An exposed phenylalanine on one of its helices marked the binding site of the target, a PBP domain-containing protein from Bacteroidota. The site ran along that helix and extended onto a neighbouring strand and loops. The binder was a 66-residue minibinder with three helices.

Target sequence: MENSNKTLKHTMARFLVLLLILLTAPQARAQDTLTAIAHQNGAPAALSFNELQSVLLGEKQRWSNGTKVVIALIKTNNTLGATICKVVFEMKPDELNKHWLALVFQGKASAPYFFNSVAELEDFISQNPGSIGITNKAVSTPNVRTVTIDRKDTI

Starting binder sequence: SEEEKEKAKEDLFQFMLKVLRKVKETGDKELQRRTVKLFAEIMLFVILADGGKDEEFIEVFEKALQ

Structure prediction before any mutation:
């Protein structure tokens, strides 16, 4: 009787500890930060923030190795796309759209590629040397690397 | 609504940018020139119908028609 009660208390204590561990497990947090990602061939491993802005605004036509710059962006009518406009471009979506329309109509640059999702954008970058874009998710595709901005992995 | 009008303009901008990229990729300079002029006329209509007064932006399209 007494030995059975001690065994039950130890078993309940183990379940309680396991339950408490489960309740205190850190929640996986969605990555709320932005990172620059590029095809492994083309963009350098690191850029300054000003260089990133210049590239993504169409002011640089070629990487130093001669590969053409290919710009991939999330559409501005998407919540992530609007966040990128604010954080990276320091513009409203309408201002970024006007910038690109003006450049393309003047023949000064080719339009960037626009995507509905980071998965589509990352897939495009994996297949296109010289391509660069912005994501809020960890890289999961071969041939794609993070570009450090101002010596940080995140913007 | 204002929100629906803003989405329609963004859809139009994305469409025009996609078409102009594809036309440039063909290498057909006359097709590119005609497409730019057509889209510039549409943009001027859209901007003026929206009541826009961004003179620098309007000038982009006016010069494209010249």
């Amino acid at each position: 009787m007494e030995n059975s009660n001690k065994t039950l208390k130890h078993t309940m204590a183990r379940f309680l500890v396991l339950l408490l561990i489960l309740l205190t497990a850190p929640q996986a947090r969605a990555q709320d930060t932005l990172t620059a990602i590029a095809h492994q061939n083309g963009a350098p491993a690191a850029l300054s923030f000003n260089e990133l802005q210049s590239v993504l605004l169409g002011e640089k036509q070629r990487w130093s190795n001669g590969t053409k710059v290919v710009i991939a962006l999330i559409k501005t009518n998407n919540t992530l796309g609007a966040t990128i406009c604010k954080v990276v471009f320091e513009m409203k979506p309408d201002e970024l759209n006007k910038h690109w329309l003006a450049l393309v109509f003047q023949g000064k640059a080719s339009a960037p590629y626009f995507f509905n999702s980071v998965a589509e954008l990352e897939d495009f970058i994996s297949q296109n040397p010289g391509s660069i874009g912005i994501t809020n998710k960890a890289v999961s595709t071969p041939n794609v690397r993070t570009v450090t901005i101002d010596r940080k992995d995140t913007i | 609504s204002e929100e629906e009008k803003e989405k329609a303009k963004e859809d139009l901008f994305q469409f025009m940018l996609k078409v102009l990229r594809k036309v440039k990729e063909t290498g057909d300079k006359e097709l590119q020139r005609r497409t730019v002029k057509l889209f510039a006329e549409i943009m001027l209509f859209v901007i003026l119908a929206d009541g826009g007064k961004d003179e620098e932006f309007i000038e982009v399209f006016e010069k494209a028609l010249q």

In the starting complex, binder helices 2 and 3 met this phenylalanine, F105, while helix 1 stretched from target N77 past L101 to Y113. Each mutant was made from, and compared with, the best design so far, termed the template. All structures and effects on binding were computed, and none was measured in the laboratory.

## Mutant 1: V36→I

V36, on binder helix 2, only grazed target F105. With V36→I, the binder was predicted to hold the target more loosely. The isoleucine did pack against F105, so the contacts did not explain the loss. Valine was retained.

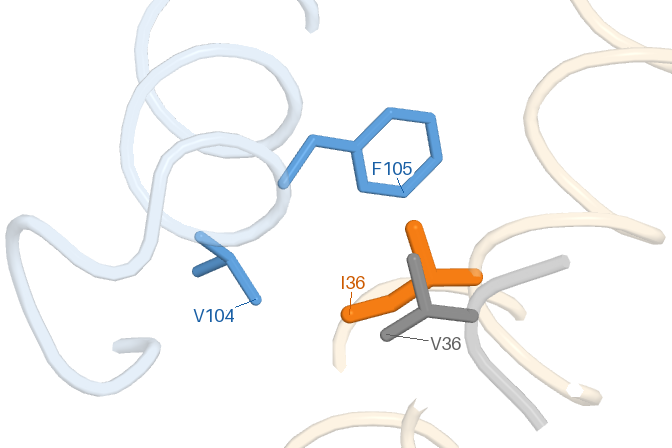
V36→I near target V104 and F105, with the old side chain in gray, the new one in orange and target residues in blue. In every panel, a dashed line is a polar contact in that particular model; the text counts only contacts that most of the models share.

## Mutant 2: K18→Q

K18, on binder helix 1, had no consistent contact with the target. The prediction for K18→Q was a gain in binding, and this mutant became the template. The glutamine hydrogen-bonded to target K75 and packed against F114, while binder Q14 gained contacts with target K75 and the T76 backbone. A neutral amide probably suited the positive charge of K75 better than another lysine had.

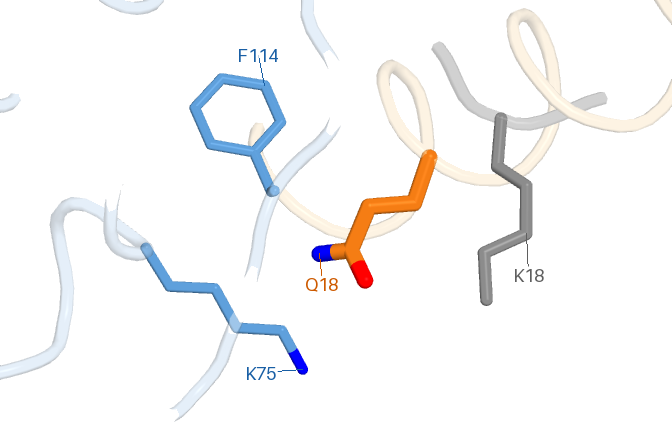
K18→Q with target K75 and F114.

## Mutant 3: F57→S

F57, on binder helix 3, rested against target K98 and L101. The computed outcome of F57→S was essentially no change in binding, and the template was kept. Serine made no lasting contact, but binder F13, M16 and L17 gained contacts with target D94, L101 and N97, respectively. These adjustments along helix 1 may have offset the missing ring.

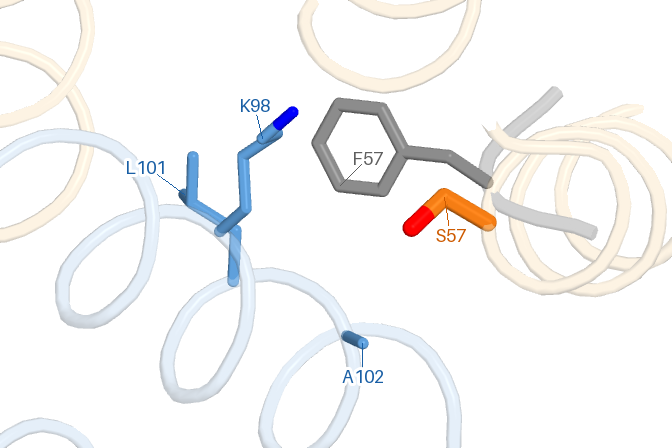
F57→S beside target K98, L101 and A102.

## Mutant 4: E10→N

E10, on binder helix 1, lay against N77 in a target loop. Following E10→N, predicted binding was enhanced, and the substitution was carried forward. Asparagine kept the N77 contact and added hydrogen bonds to target N97 and to both the backbone and side chain of T76. An amide can donate as well as accept hydrogen bonds, which probably helped it bridge the loop and helix in this template.

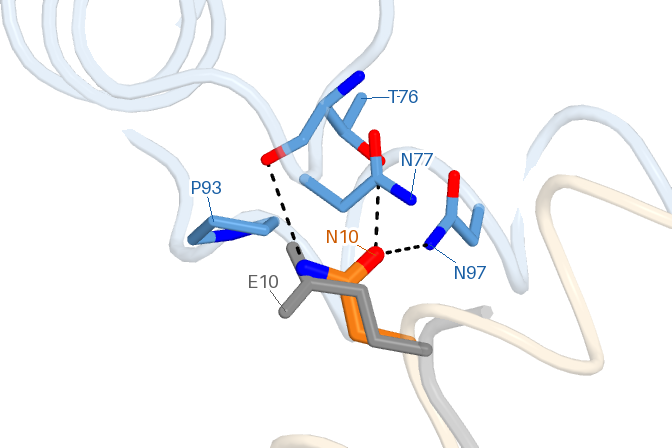
E10→N with target T76, N77, P93 and N97.

## Mutant 5: A64→W

A64, near the end of binder helix 3, made only marginal contact with target F105. Modelled affinity after A64→W turned out lower, so alanine stayed. Tryptophan packed against F105 and hydrogen-bonded to its backbone, but binder L20, F57 and V60 lost their respective contacts with target F105, L101 and A102. The bulky ring may have won its place at the expense of the surrounding fit.

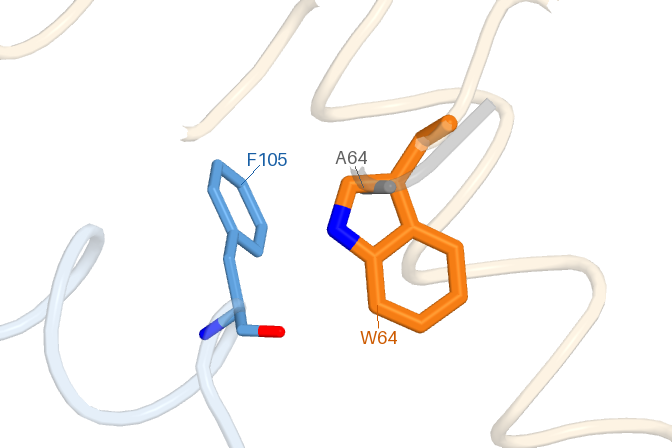
A64→W next to target F105.

## Mutant 6: V60→Y

V60, on binder helix 3, touched target A102 and Q106. On this prediction, V60→Y would weaken binding, and it was not adopted. Tyrosine kept only the Q106 contact, and binder L20 and F57 again parted from target F105 and L101. Although other contacts appeared, the space beside A102 seemed better suited to a compact side chain.

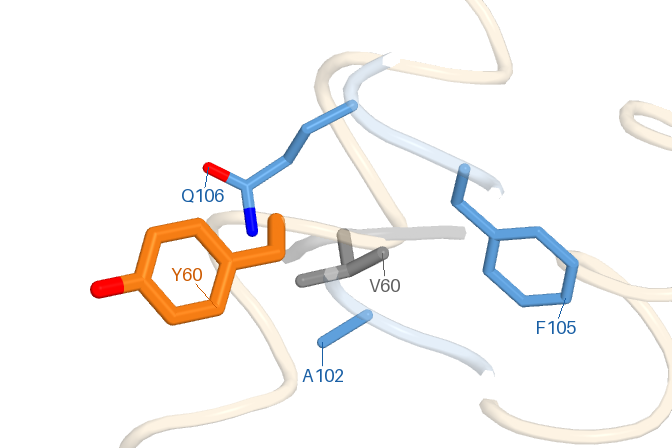
V60→Y with target A102, F105 and Q106.

## Mutant 7: L17→E

L17, midway along binder helix 1, packed against target W100, L101 and F114. With L17→E, the binder was predicted to bind far more loosely, and leucine was retained. The mutant could not be placed reliably on the target. The likely cause was the cost of stripping water from a charged carboxylate to bury it among hydrophobic side chains.

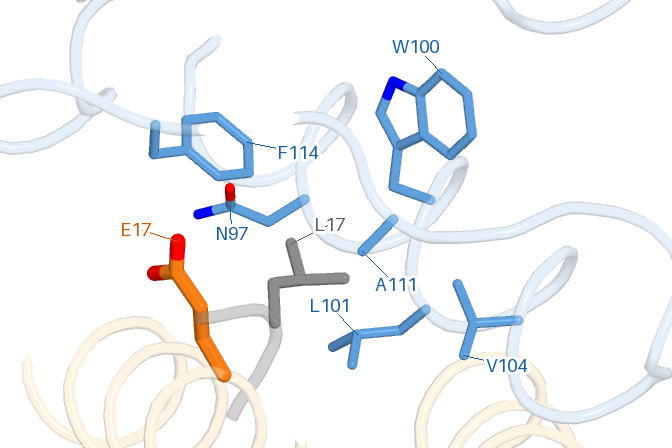
L17→E laid onto the template's pose, among target residues including W100, L101 and F114.

## Mutant 8: K24→G

K24, late in binder helix 1, lightly brushed target S110. The prediction for K24→G was no appreciable change in binding, and the template stood. Glycine had no persistent partner on the target, suggesting that the lysine had contributed little at this edge of the interface.

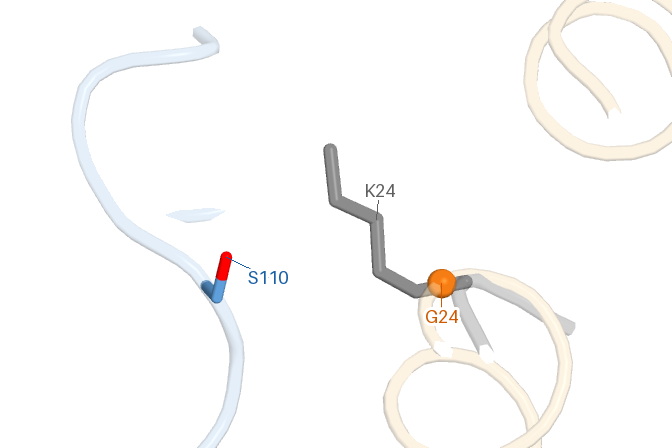
K24→G near target S110.

## Mutant 9: R21→I

R21, on binder helix 1, packed against target A111 and Y113 and hydrogen-bonded to the A111 backbone and to Y113. The computed outcome of R21→I was a large loss of binding, so arginine was kept. Isoleucine preserved the packing but not the hydrogen bonds. Binder E25 also lost its hold on Y113, and binder Q18 its contact with target F114. Hydrophobic contact alone apparently could not replace the polar network around the arginine.

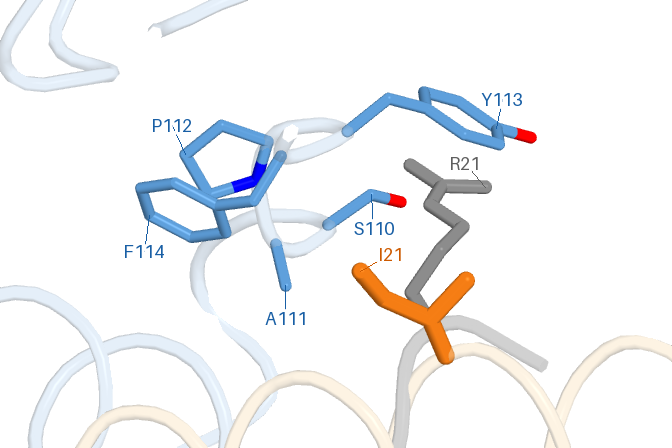
R21→I alongside the target segment from S110 to F114.

## Mutant 10: Q18→I

Binder Q18 hydrogen-bonded to target K75 and lay against both K75 and F114. Following Q18→I, predicted binding was reduced, and glutamine remained. Isoleucine touched the same residues without the hydrogen bond, and some packing shifted elsewhere. Together with the earlier lysine result, this suggested that the position benefited from a hydrogen-bond acceptor facing K75.

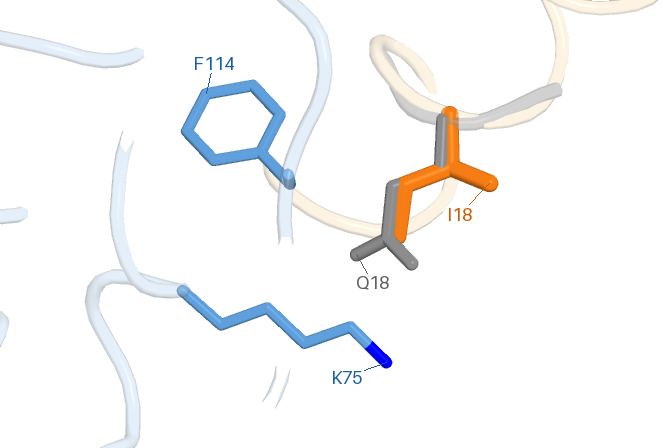
Q18→I with target K75 and F114.

## Mutant 11: F13→E

F13, on binder helix 1, sat against N97, K98 and L101 of the target helix. Modelled affinity after F13→E turned out far lower, and the mutant was set aside. No dependable bound arrangement emerged. Judging from the template, a negative charge would have been poorly accommodated between acidic D94 and hydrophobic L101 of the target, despite the nearby K98.

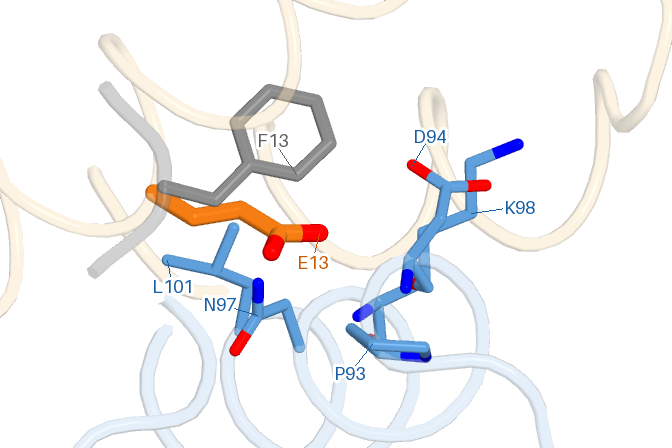
F13→E laid onto the template's pose, with target P93, D94, N97, K98 and L101.

## Mutant 12: R21→S

Serine replaced binder R21, which engaged target A111 and Y113 through packing and hydrogen bonds. On this prediction, R21→S would make binding weaker, and arginine was again retained. Serine gave up those contacts but hydrogen-bonded to the backbone of target P112. That bond may explain why it fared less poorly than isoleucine, although it lacked the reach of arginine.

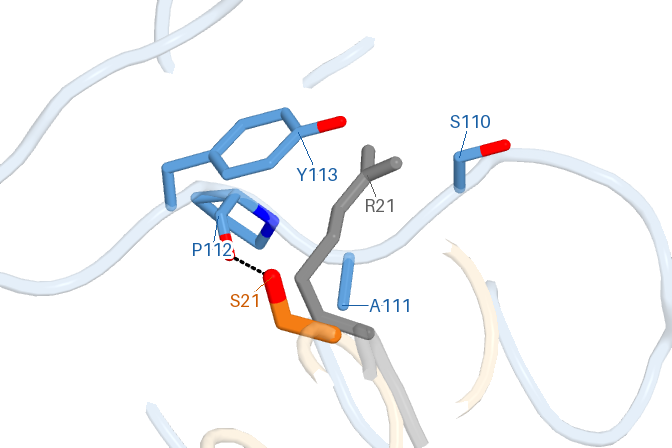
R21→S beside target S110, A111, P112 and Y113.

## Mutant 13: F13→V

Valine replaced binder F13, whose ring contacted target N97, K98 and L101. The F13→V mutant was predicted to bind much more loosely and was not carried forward. Valine still touched N97 and L101 but not K98, and binder N10 lost its hydrogen bonds to target T76 and its contact with N77. The short, branched side chain may have let helix 1 settle differently, disturbing its attachment to the target loop.

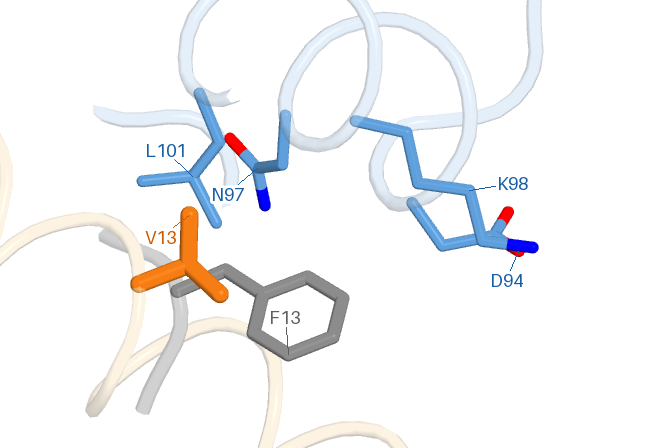
F13→V with target D94, N97, K98 and L101.

## Mutant 14: F13→M

Methionine was next placed at binder position 13, where phenylalanine met target N97, K98 and L101. The prediction for F13→M was about the same binding, so the template was unchanged. Methionine kept those contacts and also reached target D94, with mixed gains and losses elsewhere. A long, flexible side chain could apparently stand in for the aromatic ring.

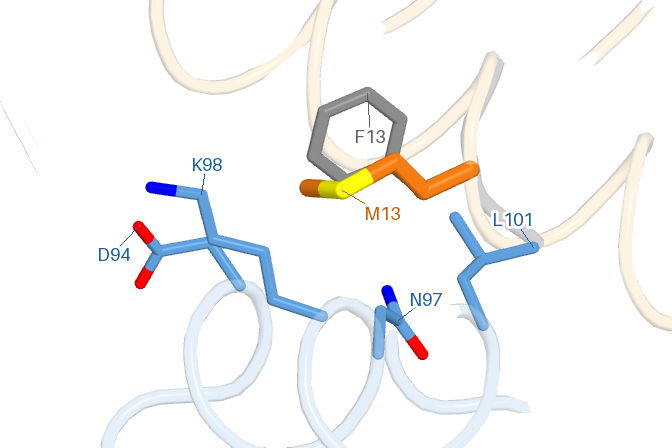
F13→M beside target D94, N97, K98 and L101.

## Mutant 15: F13→Q

Binder F13, still packed against target N97, K98 and L101, was changed to glutamine. The computed outcome of F13→Q was an improvement in binding, and the mutant became the template. Glutamine hydrogen-bonded to target D94 and N97 while keeping contact with L101. It probably combined a reach like that of methionine with polar complementarity: unlike the similarly shaped glutamate, it was uncharged and could donate a hydrogen bond to D94.

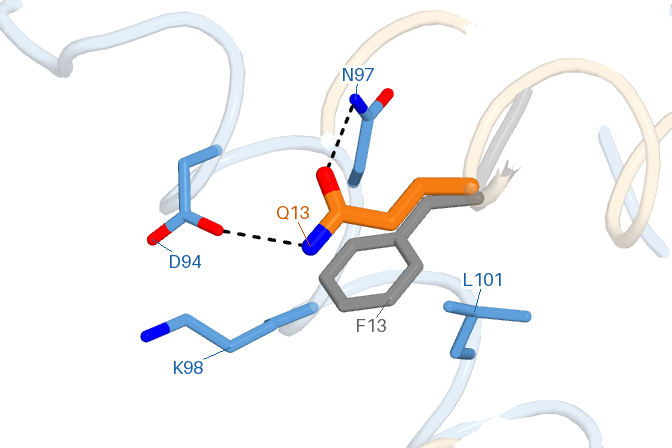
F13→Q facing target D94, N97, K98 and L101.

## Mutant 16: F61→L

F61, on binder helix 3, contacted target A102 and F105. Following F61→L, predicted binding was enhanced, and the substitution joined the template. Leucine touched only F105, and binder F57 regained its contact with target L101, while binder M16, A40 and M43 lost contacts. The smaller side chain may have eased the seating of helix 3, but the contacts alone did not account for the gain.

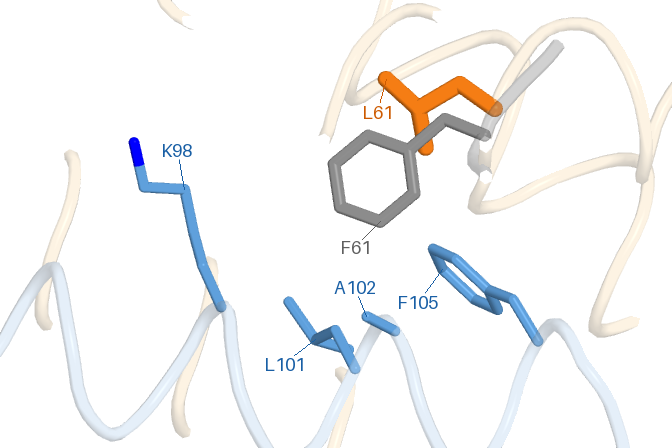
F61→L with target K98, L101, A102 and F105.

## Mutant 17: N10→E

Binder N10, which hydrogen-bonded to target T76 and N97 and touched N77, was returned to glutamate. Modelled affinity after N10→E turned out about the same, and asparagine was kept. Glutamate exchanged those contacts for packing against target P93, while binder K7 formed a hydrogen bond to the target N77 backbone. That bond, and the one binder Q13 had brought to N97, may have made asparagine less important than in the earlier template.

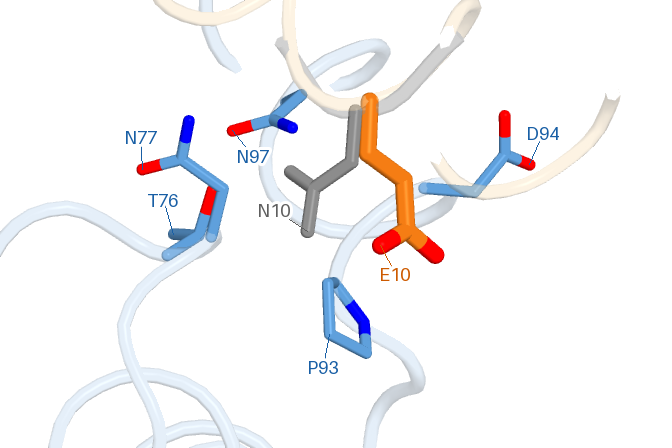
N10→E among target T76, N77, P93, D94 and N97.

## Mutant 18: K24→M

Binder K24 made only glancing contact with target S110. On this prediction, K24→M would leave binding much as it was, and lysine stayed. Methionine packed against target V104 and S110, but binder R21 lost its hydrogen bond to target Y113. The effects may have cancelled, or, as glycine had suggested, the position simply mattered little.

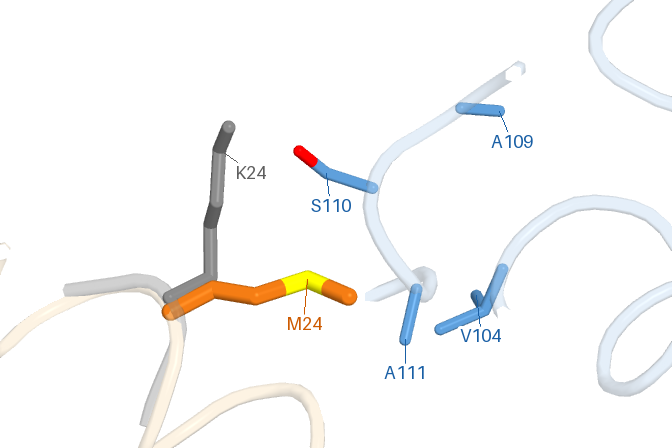
K24→M with target V104, A109, S110 and A111.

## The final design and the target's preferences

The best design was mutant 16, which carried E10→N, F13→Q, K18→Q and F61→L. It was predicted to bind far better than the starting design, and its interface was modelled with confidence.

Final binder sequence: SEEEKEKAKNDLQQFMLQVLRKVKETGDKELQRRTVKLFAEIMLFVILADGGKDEEFIEVLEKALQ

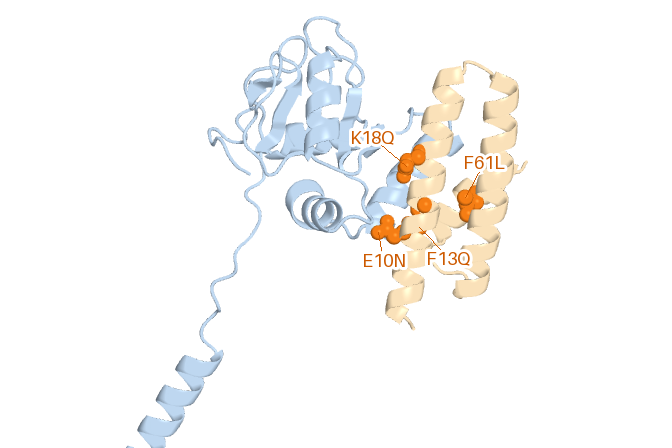
The final complex, with the target in pale blue, the binder in pale orange and side chains that differ from the start as orange spheres.

The predictions favored a binder whose helix 1 placed a hydrophobic anchor, L17, against target W100, L101 and F114, with hydrogen-bonding residues on either side. Position 13 called for a long, uncharged side chain, with glutamine the best of those tried against target D94 and N97. Position 18 favored glutamine facing target K75, and position 21 arginine reaching target A111 and Y113. Asparagine at position 10 linked target T76 and N97, although its advantage depended on the rest of the design.

Around target F105 and A102, the predictions favored modestly sized nonpolar residues on binder helices 2 and 3: V36, V60, L61 and A64. Binder positions 24 and 57 tolerated the substitutions tried. The predictions argued against negative charge at 13 or 17, a short branched residue at 13, loss of the hydrogen-bonding groups of Q18 or R21, and added bulk at 36, 60 or 64, even where that bulk made new contacts.